# Mutating a minibinder against a ribonuclease P protein

The target is the protein component of ribonuclease P from a Fermentibacteria bacterium, part of the enzyme that trims the 5′ ends of precursor tRNAs.

Target sequence: MPEDARAGSVSYPKLNHRTLKKLNRRWQFEKLFRKGGYFRGKVLKARYSRNSLGCLRLGFSVSAKKGNAVKRNLFRRRLKQYSVEKEQKTGFDAVILPTVKLDAVVYREMISDMEKLCLLVENGAEES

The starting binder has 67 residues: HESAVDALFRYHDENLGYLMSIKSDEDIKQAIIDFAHREGLTEMSAGQLSFFADILVDEVNNAKERQ

Computed backbone of the complex, before any changes:
């Protein structure tokens, strides 16, 4: 098991894209399906579950059919940057998929969707 | 006992060549859903299965691009 498998990511992956994706498949889906919720916004959708870490941990599934590697990397990078900068009272894990081709993703709409998701998680935490 | 999530990942991994031979995303997704129904993966709702199947379709298409 990698020494830093738990830092800044779900479960036990090393912090590289391929390793994170592989371990995210198992841990993220088991937790997300057992206790998680669903969110659908204008340009992205997610399954999410609260965590106890006070931060956002994002996994991604972005089809090659929605955009080339540059556009797919930009989508992931912008959302990772959002997650790093977001002050979130209730942390959560999420797997995020775009709902439209990446050429149609407007940056402001992407951020608006993430703000709505963050609010949804906060409202659920207040009720429990 | 194997969870629905583990069963779907295993199906994808064991049948990746076949799934890559399918041209339509809709048909790839249907093959995954048909497997879930055939195996009686009842712990997933239809919405959960559809979401997970979308992820596996993405994985198939991304594997095609790597070839």
């Amino acid at each position: 098991m990698p020494e830093d498998a738990r830092a800044g990511s779900v479960s036990y992956p090393k912090l590289n894209h391929r390793t994170l994706k592989k371990l995210n498949r198992r841990w993220q889906f088991e937790k997300l399906f057992r206790k998680g919720g669903y969110f659908r916004g204008k340009v992205l959708k997610a399954r999410y579950s609260r965590n106890s870490l006070g931060c956002l941990r994002l996994g991604f599934s972005v089809s090659a059919k929605k955009g080339n590697a540059v556009k797919r990397n930009l989508f992931r990078r912008r959302l990772k940057q959002y997650s790093v900068e977001k002050e979130q009272k209730t942390g959560f894990d999420a797997v995020i998929l775009p709902t439209v081709k990446l050429d149609a993703v407007v940056y402001r709409e992407m951020i608006s969707d993430m703000e709505k998701l963050c609010l949804l998680v906060e409202n659920g935490a207040e009720e429990s | 006992h194997e969870s629905a999530v583990d069963a779907l990942f295993r199906y994808h991994d064991e049948n990746l060549g076949y799934l890559m031979s399918i041209k339509s995303d809709e048909d790839i997704k249907q093959a995954i859903i048909d497997f879930a129904h055939r195996e009686g993966l009842t712990e997933m709702s239809a919405g959960q299965l559809s979401f997970f199947a979308d992820i596996l379709v993405d994985e198939v298409n991304n594997a095609k691009e790597r070839q």

The site on the target combines a helix carrying Phe29 and Phe33 with strands carrying Tyr38, Lys45, Arg47, Ser61, Val95 and Leu97. Beyond Ser61, a short loop leads to Ala64 and Lys65. The binder meets this surface mainly through its third helix, with help from its first.

Every structure and effect described here is a model's prediction, and none has been tested experimentally. Each mutant is made from the current lead, the best design so far, and compared with it.

## 1. Aspartate in place of Asn61

Binder Asn61, on the third helix, rests against target Lys65. Following the mutation to aspartate, predicted binding is enhanced. Asp61 keeps that contact, adds a salt bridge to the lysine and hydrogen-bonds to target Ser63. The gain probably comes from putting a negative charge beside the lysine with almost no change in shape. This mutant becomes the lead.

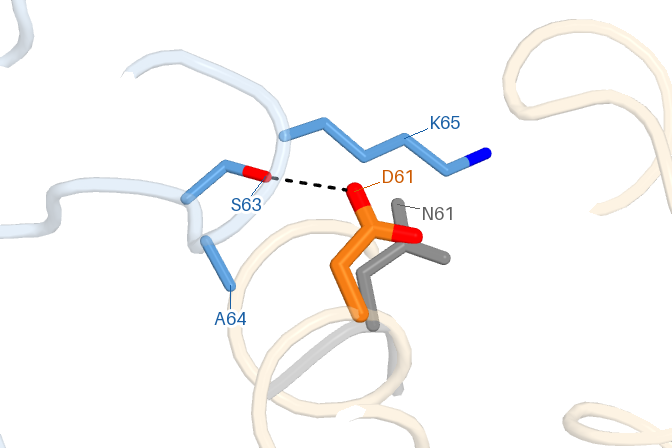
Aspartate (new side chain, orange) in place of binder Asn61 (old, gray), with target Ser63, Ala64 and Lys65 (blue). Here and below, any dashes link polar atoms that lie close in one sampled model; a bond that most other predictions lack is treated as absent in the text.

## 2. Proline in place of Asp58

One turn earlier, binder Asp58 hydrogen-bonds to target Ser61 and touches Ser63. Proline here is a large predicted loss for binding. It contacts target Ser61, Val62 and Ser63 but makes no hydrogen bond, and the binder shifts, with its Ile55 backbone now bonding to Ser61. Proline lacks both a polar side chain and a backbone NH, so it probably strains the helix as well as giving up the bond.

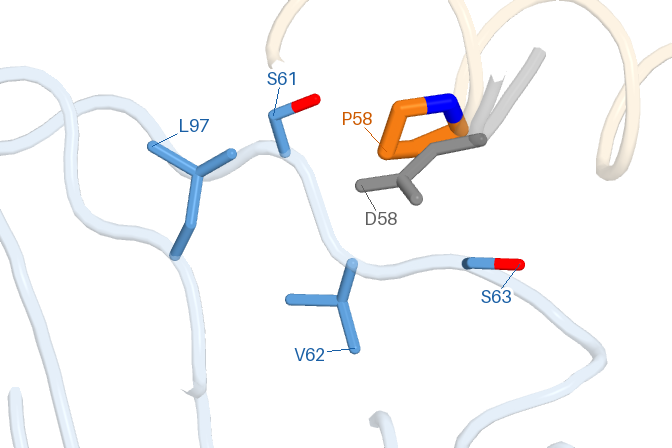
Proline in place of binder Asp58, with target Ser61, Val62, Ser63 and Leu97.

## 3. Glutamate in place of Gln48

Binder Gln48, early in the third helix, lies against target Phe33 and hydrogen-bonds to its backbone. With glutamate, the binder is predicted to perform like the current lead. Glu48 forms a salt bridge with target Arg47 but loses the backbone bond, while binder Ile55 picks up target Val95. The gains and the loss may cancel, and glutamine stays.

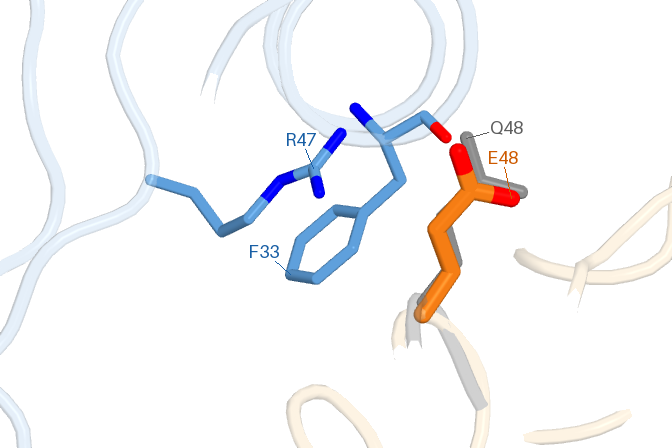
Glutamate in place of binder Gln48, with target Phe33 and Arg47.

## 4. Asparagine in place of Asp58

This mutation removes the charge from binder Asp58, the hydrogen-bond partner of target Ser61. Against the current lead, the mutant wins on predicted affinity. The binder settles differently, and Asn58 bonds to both the side chain and the backbone of Ser61 while touching target Val62 and Ser63. An amide can donate hydrogen bonds as well as accept them, which likely suits this stretch of strand. Asn58 joins Asp61 in the lead.

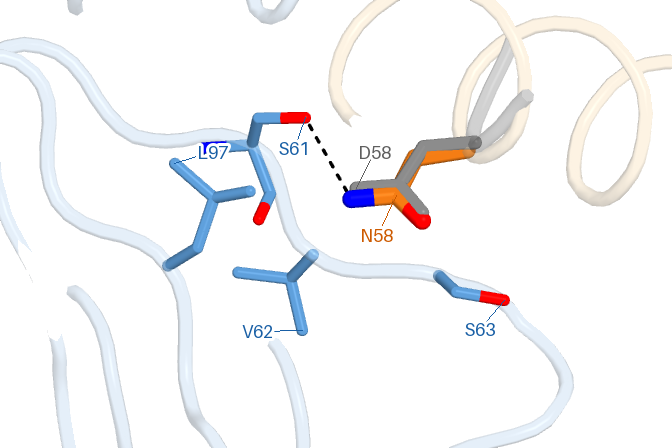
Asparagine in place of binder Asp58, with target Ser61, Val62, Ser63 and Leu97.

## 5. Valine in place of Leu16

Binder Leu16, on the first helix, has no lasting contact with the target. With valine, the binder's modelled hold is essentially unchanged. Val16 makes no stable contact either, so the target presumably has little way to sense the difference. Leucine is kept.

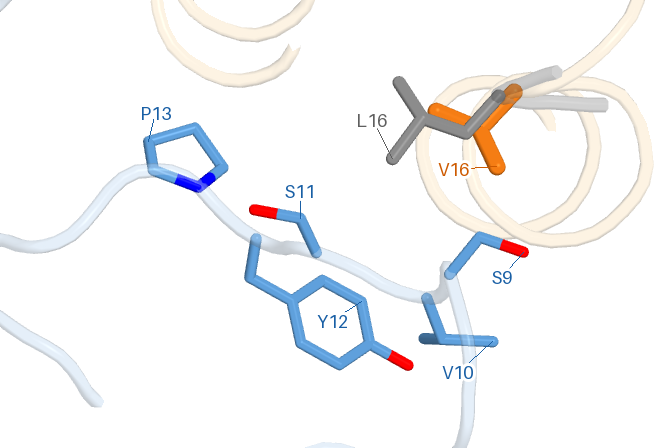
Valine in place of binder Leu16, with target residues Ser9 through Pro13.

## 6. Tyrosine in place of Phe51

Binder Phe51, on the third helix, sits among target Phe33, Tyr38, Lys45, Ala46, Arg47 and Leu97. Following the mutation to tyrosine, the complex shows severely impaired predicted binding. Yet Tyr51 keeps all these neighbors and adds hydrogen bonds to the backbones of target Arg47 and Val95. The contacts alone do not explain the loss; perhaps burying a hydroxyl in a snug pocket costs more than the bonds return.

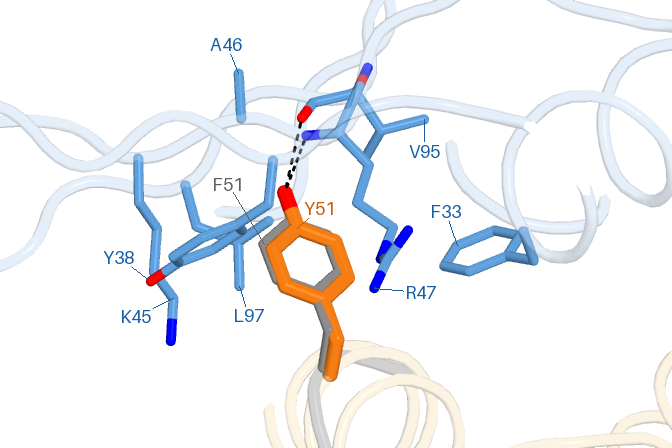
Tyrosine in place of binder Phe51, with target Phe33, Tyr38, Lys45, Ala46, Arg47, Val95 and Leu97.

## 7. Lysine in place of Gln48

Binder Gln48 still contacts target Phe33 and bonds to its backbone. With lysine substituted, computed binding is enhanced. Lys48 bonds to the backbones of both target Phe33 and Arg34, and lies against Arg47 despite their like charges. Its amino group probably suits the carbonyls exposed at the end of the target helix. Binder Ile55 also gains target Val95, but that happened with glutamate too, to no net benefit. Lys48 is carried forward.

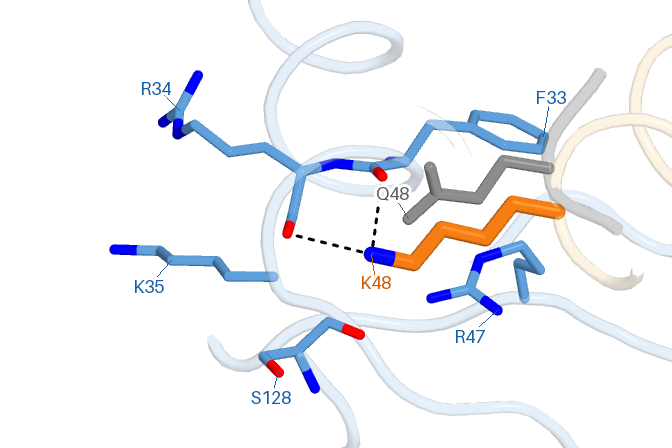
Lysine in place of binder Gln48, with target Phe33, Arg34, Lys35, Arg47 and Ser128.

## 8. Tyrosine in place of Phe51, alongside Lys48

In the current lead, binder Phe51 touches target Val95 as well as its earlier pocket neighbors. Tyrosine in this setting is a large predicted loss for binding. It makes the same backbone bonds as before, but binder positions 51 and 55 both lose target Phe33, and binder Lys48 loses its bond to target Arg34. Two poor results suggest that the pocket has trouble accommodating the hydroxyl.

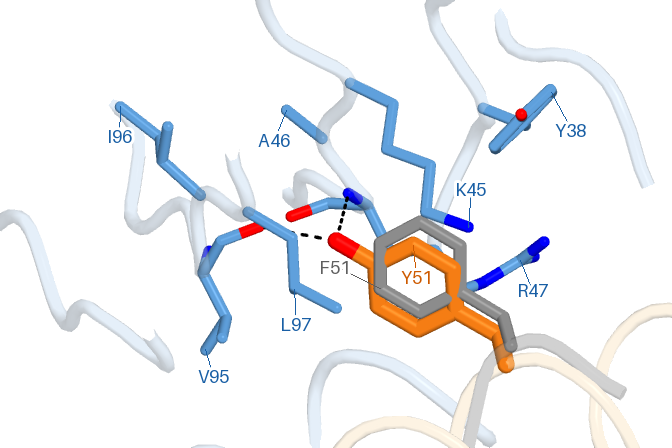
Tyrosine in place of binder Phe51, with target Tyr38, Lys45, Ala46, Arg47, Val95, Ile96 and Leu97.

## 9. Glutamine in place of Glu65

Near the binder's C-terminus, Glu65 touches target Ala64 and forms a salt bridge with Arg72. The glutamine mutant is expected to perform like the current lead. It keeps Ala64 but loses the bridge, and binder Asn62 slips off target Ser63. An ion pair at the wet edge of an interface is often worth little, which may be the case here. Glutamate stays.

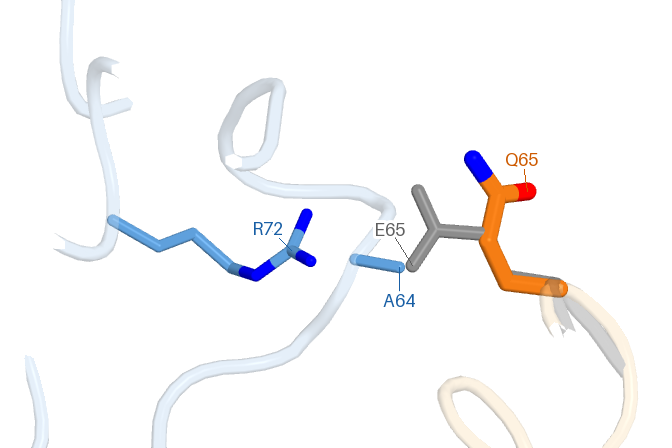
Glutamine in place of binder Glu65, with target Ala64 and Arg72.

## 10. Tyrosine in place of Asn58

Binder Asn58 bonds to the side chain and backbone of target Ser61 and touches Ser63. Against the current lead, the tyrosine mutant loses on predicted affinity. The ring reaches target Ser61, Val62, Ser63, Lys66 and Leu97, but the hydrogen bonds are gone. Broader contact apparently cannot replace them.

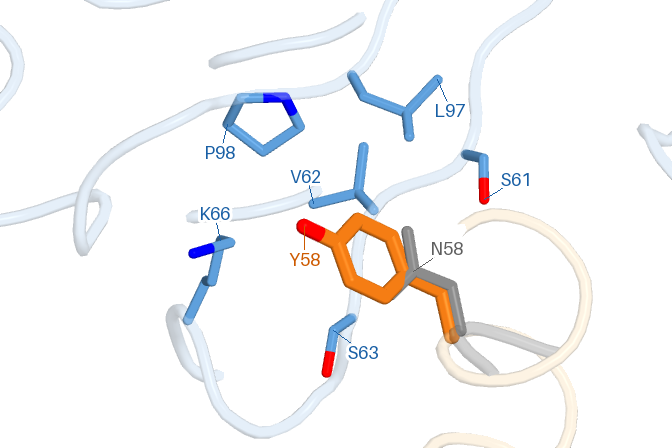
Tyrosine in place of binder Asn58, with target Ser61, Val62, Ser63, Lys66, Leu97 and Pro98.

## 11. Tyrosine in place of Ile55

Binder Ile55, in the middle of the third helix, fits among target Phe29, Phe33, Ser61, Val95 and Leu97. With tyrosine, the predicted hold on the target loosens. Tyr55 gains a bond from its backbone to Ser61 but loses Phe33 and Leu97. A long, flat ring probably fills this hollow less well than a compact, branched chain.

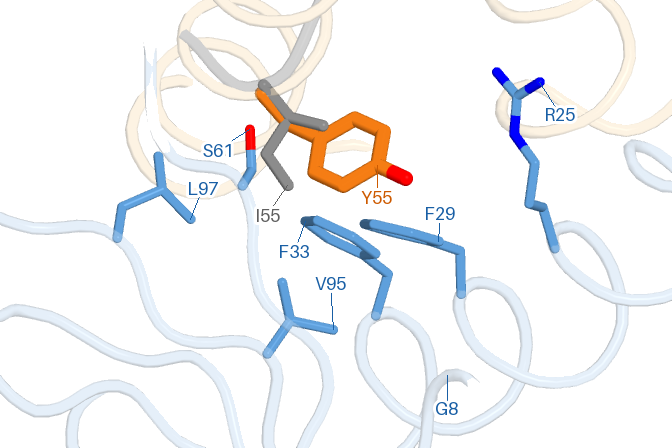
Tyrosine in place of binder Ile55, with target Gly8, Arg25, Phe29, Phe33, Ser61, Val95 and Leu97.

## 12. Arginine in place of Lys48

Binder Lys48 bonds to the backbones of target Phe33 and Arg34, close to Arg47. Following the mutation to arginine, the complex shows about the same computed binding. Arg48 keeps the Arg34 bond and trades the one to Phe33 for one to the backbone of target Ser128. Either long, positive hydrogen-bond donor seems to serve, and the lead keeps lysine.

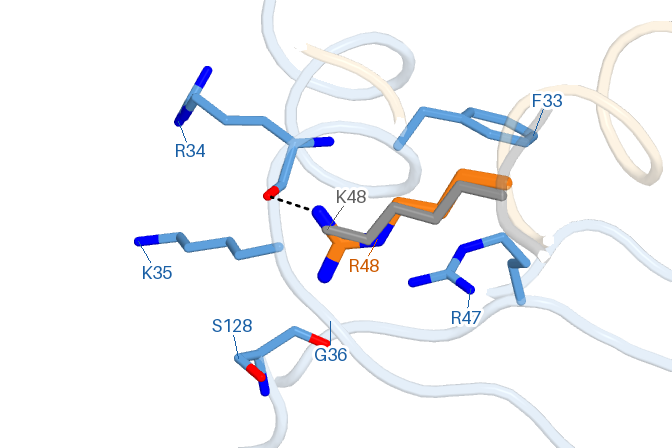
Arginine in place of binder Lys48, with target Phe33, Arg34, Lys35, Gly36, Arg47 and Ser128.

## 13. Leucine in place of Asp25

Binder Asp25, on the second helix, forms a salt bridge with target Lys65. Following the mutation to leucine, predicted binding is reduced. Leu25 still touches the lysine but cannot pair with its charge. Binder Asp61 gains a bond to the Lys65 backbone, while binder Asn62 loses target Ser63. The cost could lie in the missing bridge or in a greasy group crowding a charged one.

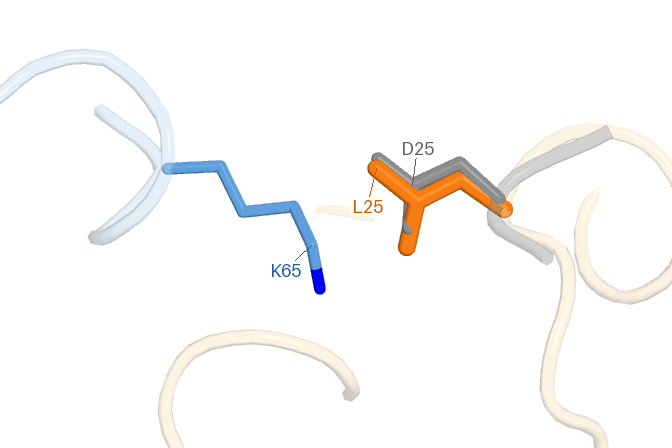
Leucine in place of binder Asp25, with target Lys65.

## 14. Phenylalanine in place of Asn58

Here phenylalanine replaces the binder asparagine that bonds to target Ser61. The mutation is a large predicted loss for binding. Phe58 touches the same target residues as tyrosine did, makes no hydrogen bonds and shifts the binder's position. Together with proline and tyrosine, it suggests that this position needs a small polar group able to engage Ser61.

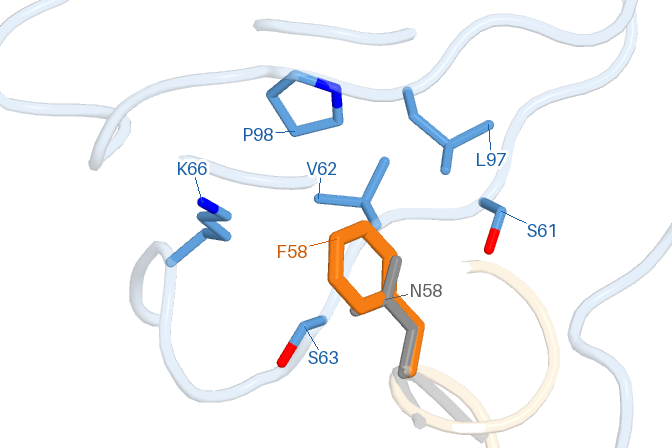
Phenylalanine in place of binder Asn58, with target Ser61, Val62, Ser63, Lys66, Leu97 and Pro98.

## 15. Glycine in place of Asp25

Glycine removes the side chain with which binder Asp25 pairs with target Lys65. The mutant is predicted to perform like the current lead. Gly25 only grazes the lysine, so the bridge looks dispensable, perhaps because binder Asp61 also pairs with that charge. Leucine's penalty therefore more likely came from its nonpolar bulk. Aspartate stays.

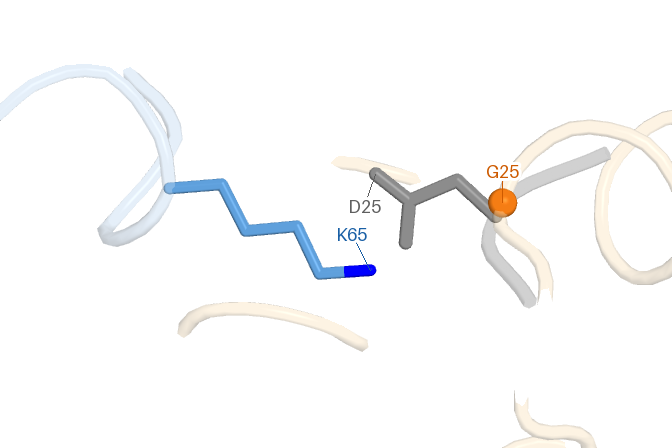
Glycine in place of binder Asp25, with target Lys65.

## 16. Tryptophan in place of Phe52

Binder Phe52, on the third helix, lies against target Phe29 and Phe33. The tryptophan mutant loses heavily to the current lead on predicted affinity. Trp52 touches both rings, but the binder moves: its Phe9 loses target Phe29, and its Phe51 and Ile55 lose target Phe33. The larger ring seems to wedge its neighbors away from the target.

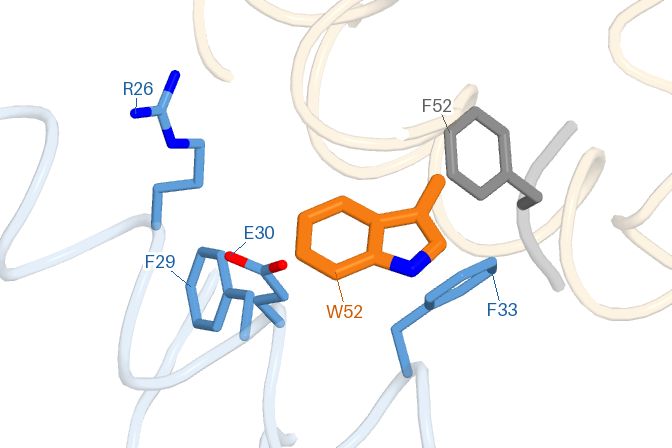
Tryptophan in place of binder Phe52, with target Arg26, Phe29, Glu30 and Phe33.

## 17. Asparagine in place of Glu59

Binder Glu59, on the third helix, paired with target Lys21 at the start but now only brushes target Ser9. With asparagine, the modelled hold is effectively unchanged. Asn59 finds no lasting partner, and there was probably little to lose. The lead keeps glutamate.

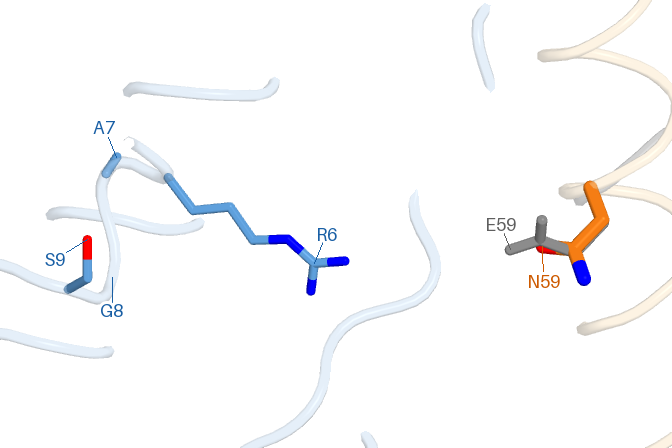
Asparagine in place of binder Glu59, with target Arg6, Ala7, Gly8 and Ser9.

## 18. Lysine in place of Glu59

Lysine reverses the charge of binder Glu59, with its glancing contact to target Ser9. Following this mutation, the complex shows about the same predicted binding. Lys59 makes no stable target contact. Negative, neutral and positive residues all fare alike, suggesting that this position now lies outside the working interface.

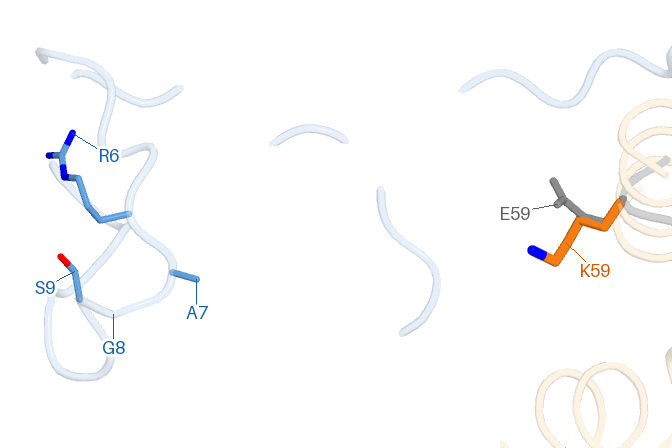
Lysine in place of binder Glu59, with target Arg6, Ala7, Gly8 and Ser9.

## The best design

Mutant 7 is the best overall, carrying aspartate in place of Asn61, asparagine in place of Asp58 and lysine in place of Gln48. It is predicted to bind far better than the starting design, and its interface is modelled with confidence.

Final sequence: HESAVDALFRYHDENLGYLMSIKSDEDIKQAIIDFAHREGLTEMSAGKLSFFADILVNEVDNAKERQ

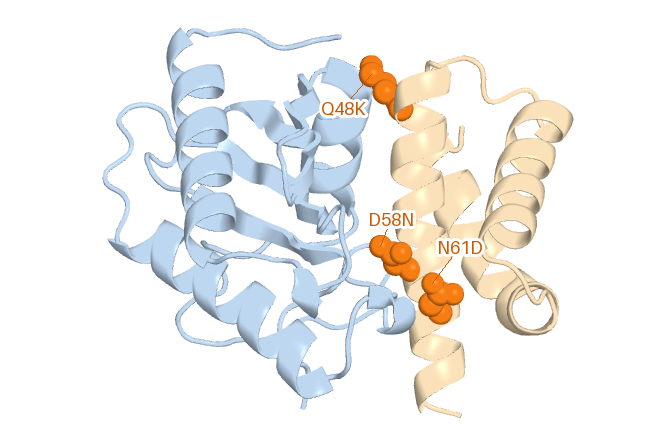
The final complex, with the target pale blue, the binder pale orange and side chains that differ from the start as orange spheres.

## What this target wants from a binder

The predictions favor a closely fitted nonpolar core on the binder's third helix: Phe51 in the pocket around target Tyr38, Arg47 and Leu97, Phe52 against target Phe29 and Phe33, and Ile55 between those rings and the target strands. They disfavor tyrosine at 51 or 55 and tryptophan at 52, even when a substitution brings new hydrogen bonds.

Around that core, they favor well-placed polar groups on the binder: lysine or arginine at 48 for the backbone near target Arg34, asparagine at 58 for target Ser61, and aspartate at 61 for target Ser63 and Lys65. Proline and aromatic rings are best avoided at binder position 58, as is leucine at 25. Binder positions 16 and 59 tolerate the changes tried, and the salt bridges from 25 and 65 each appear optional.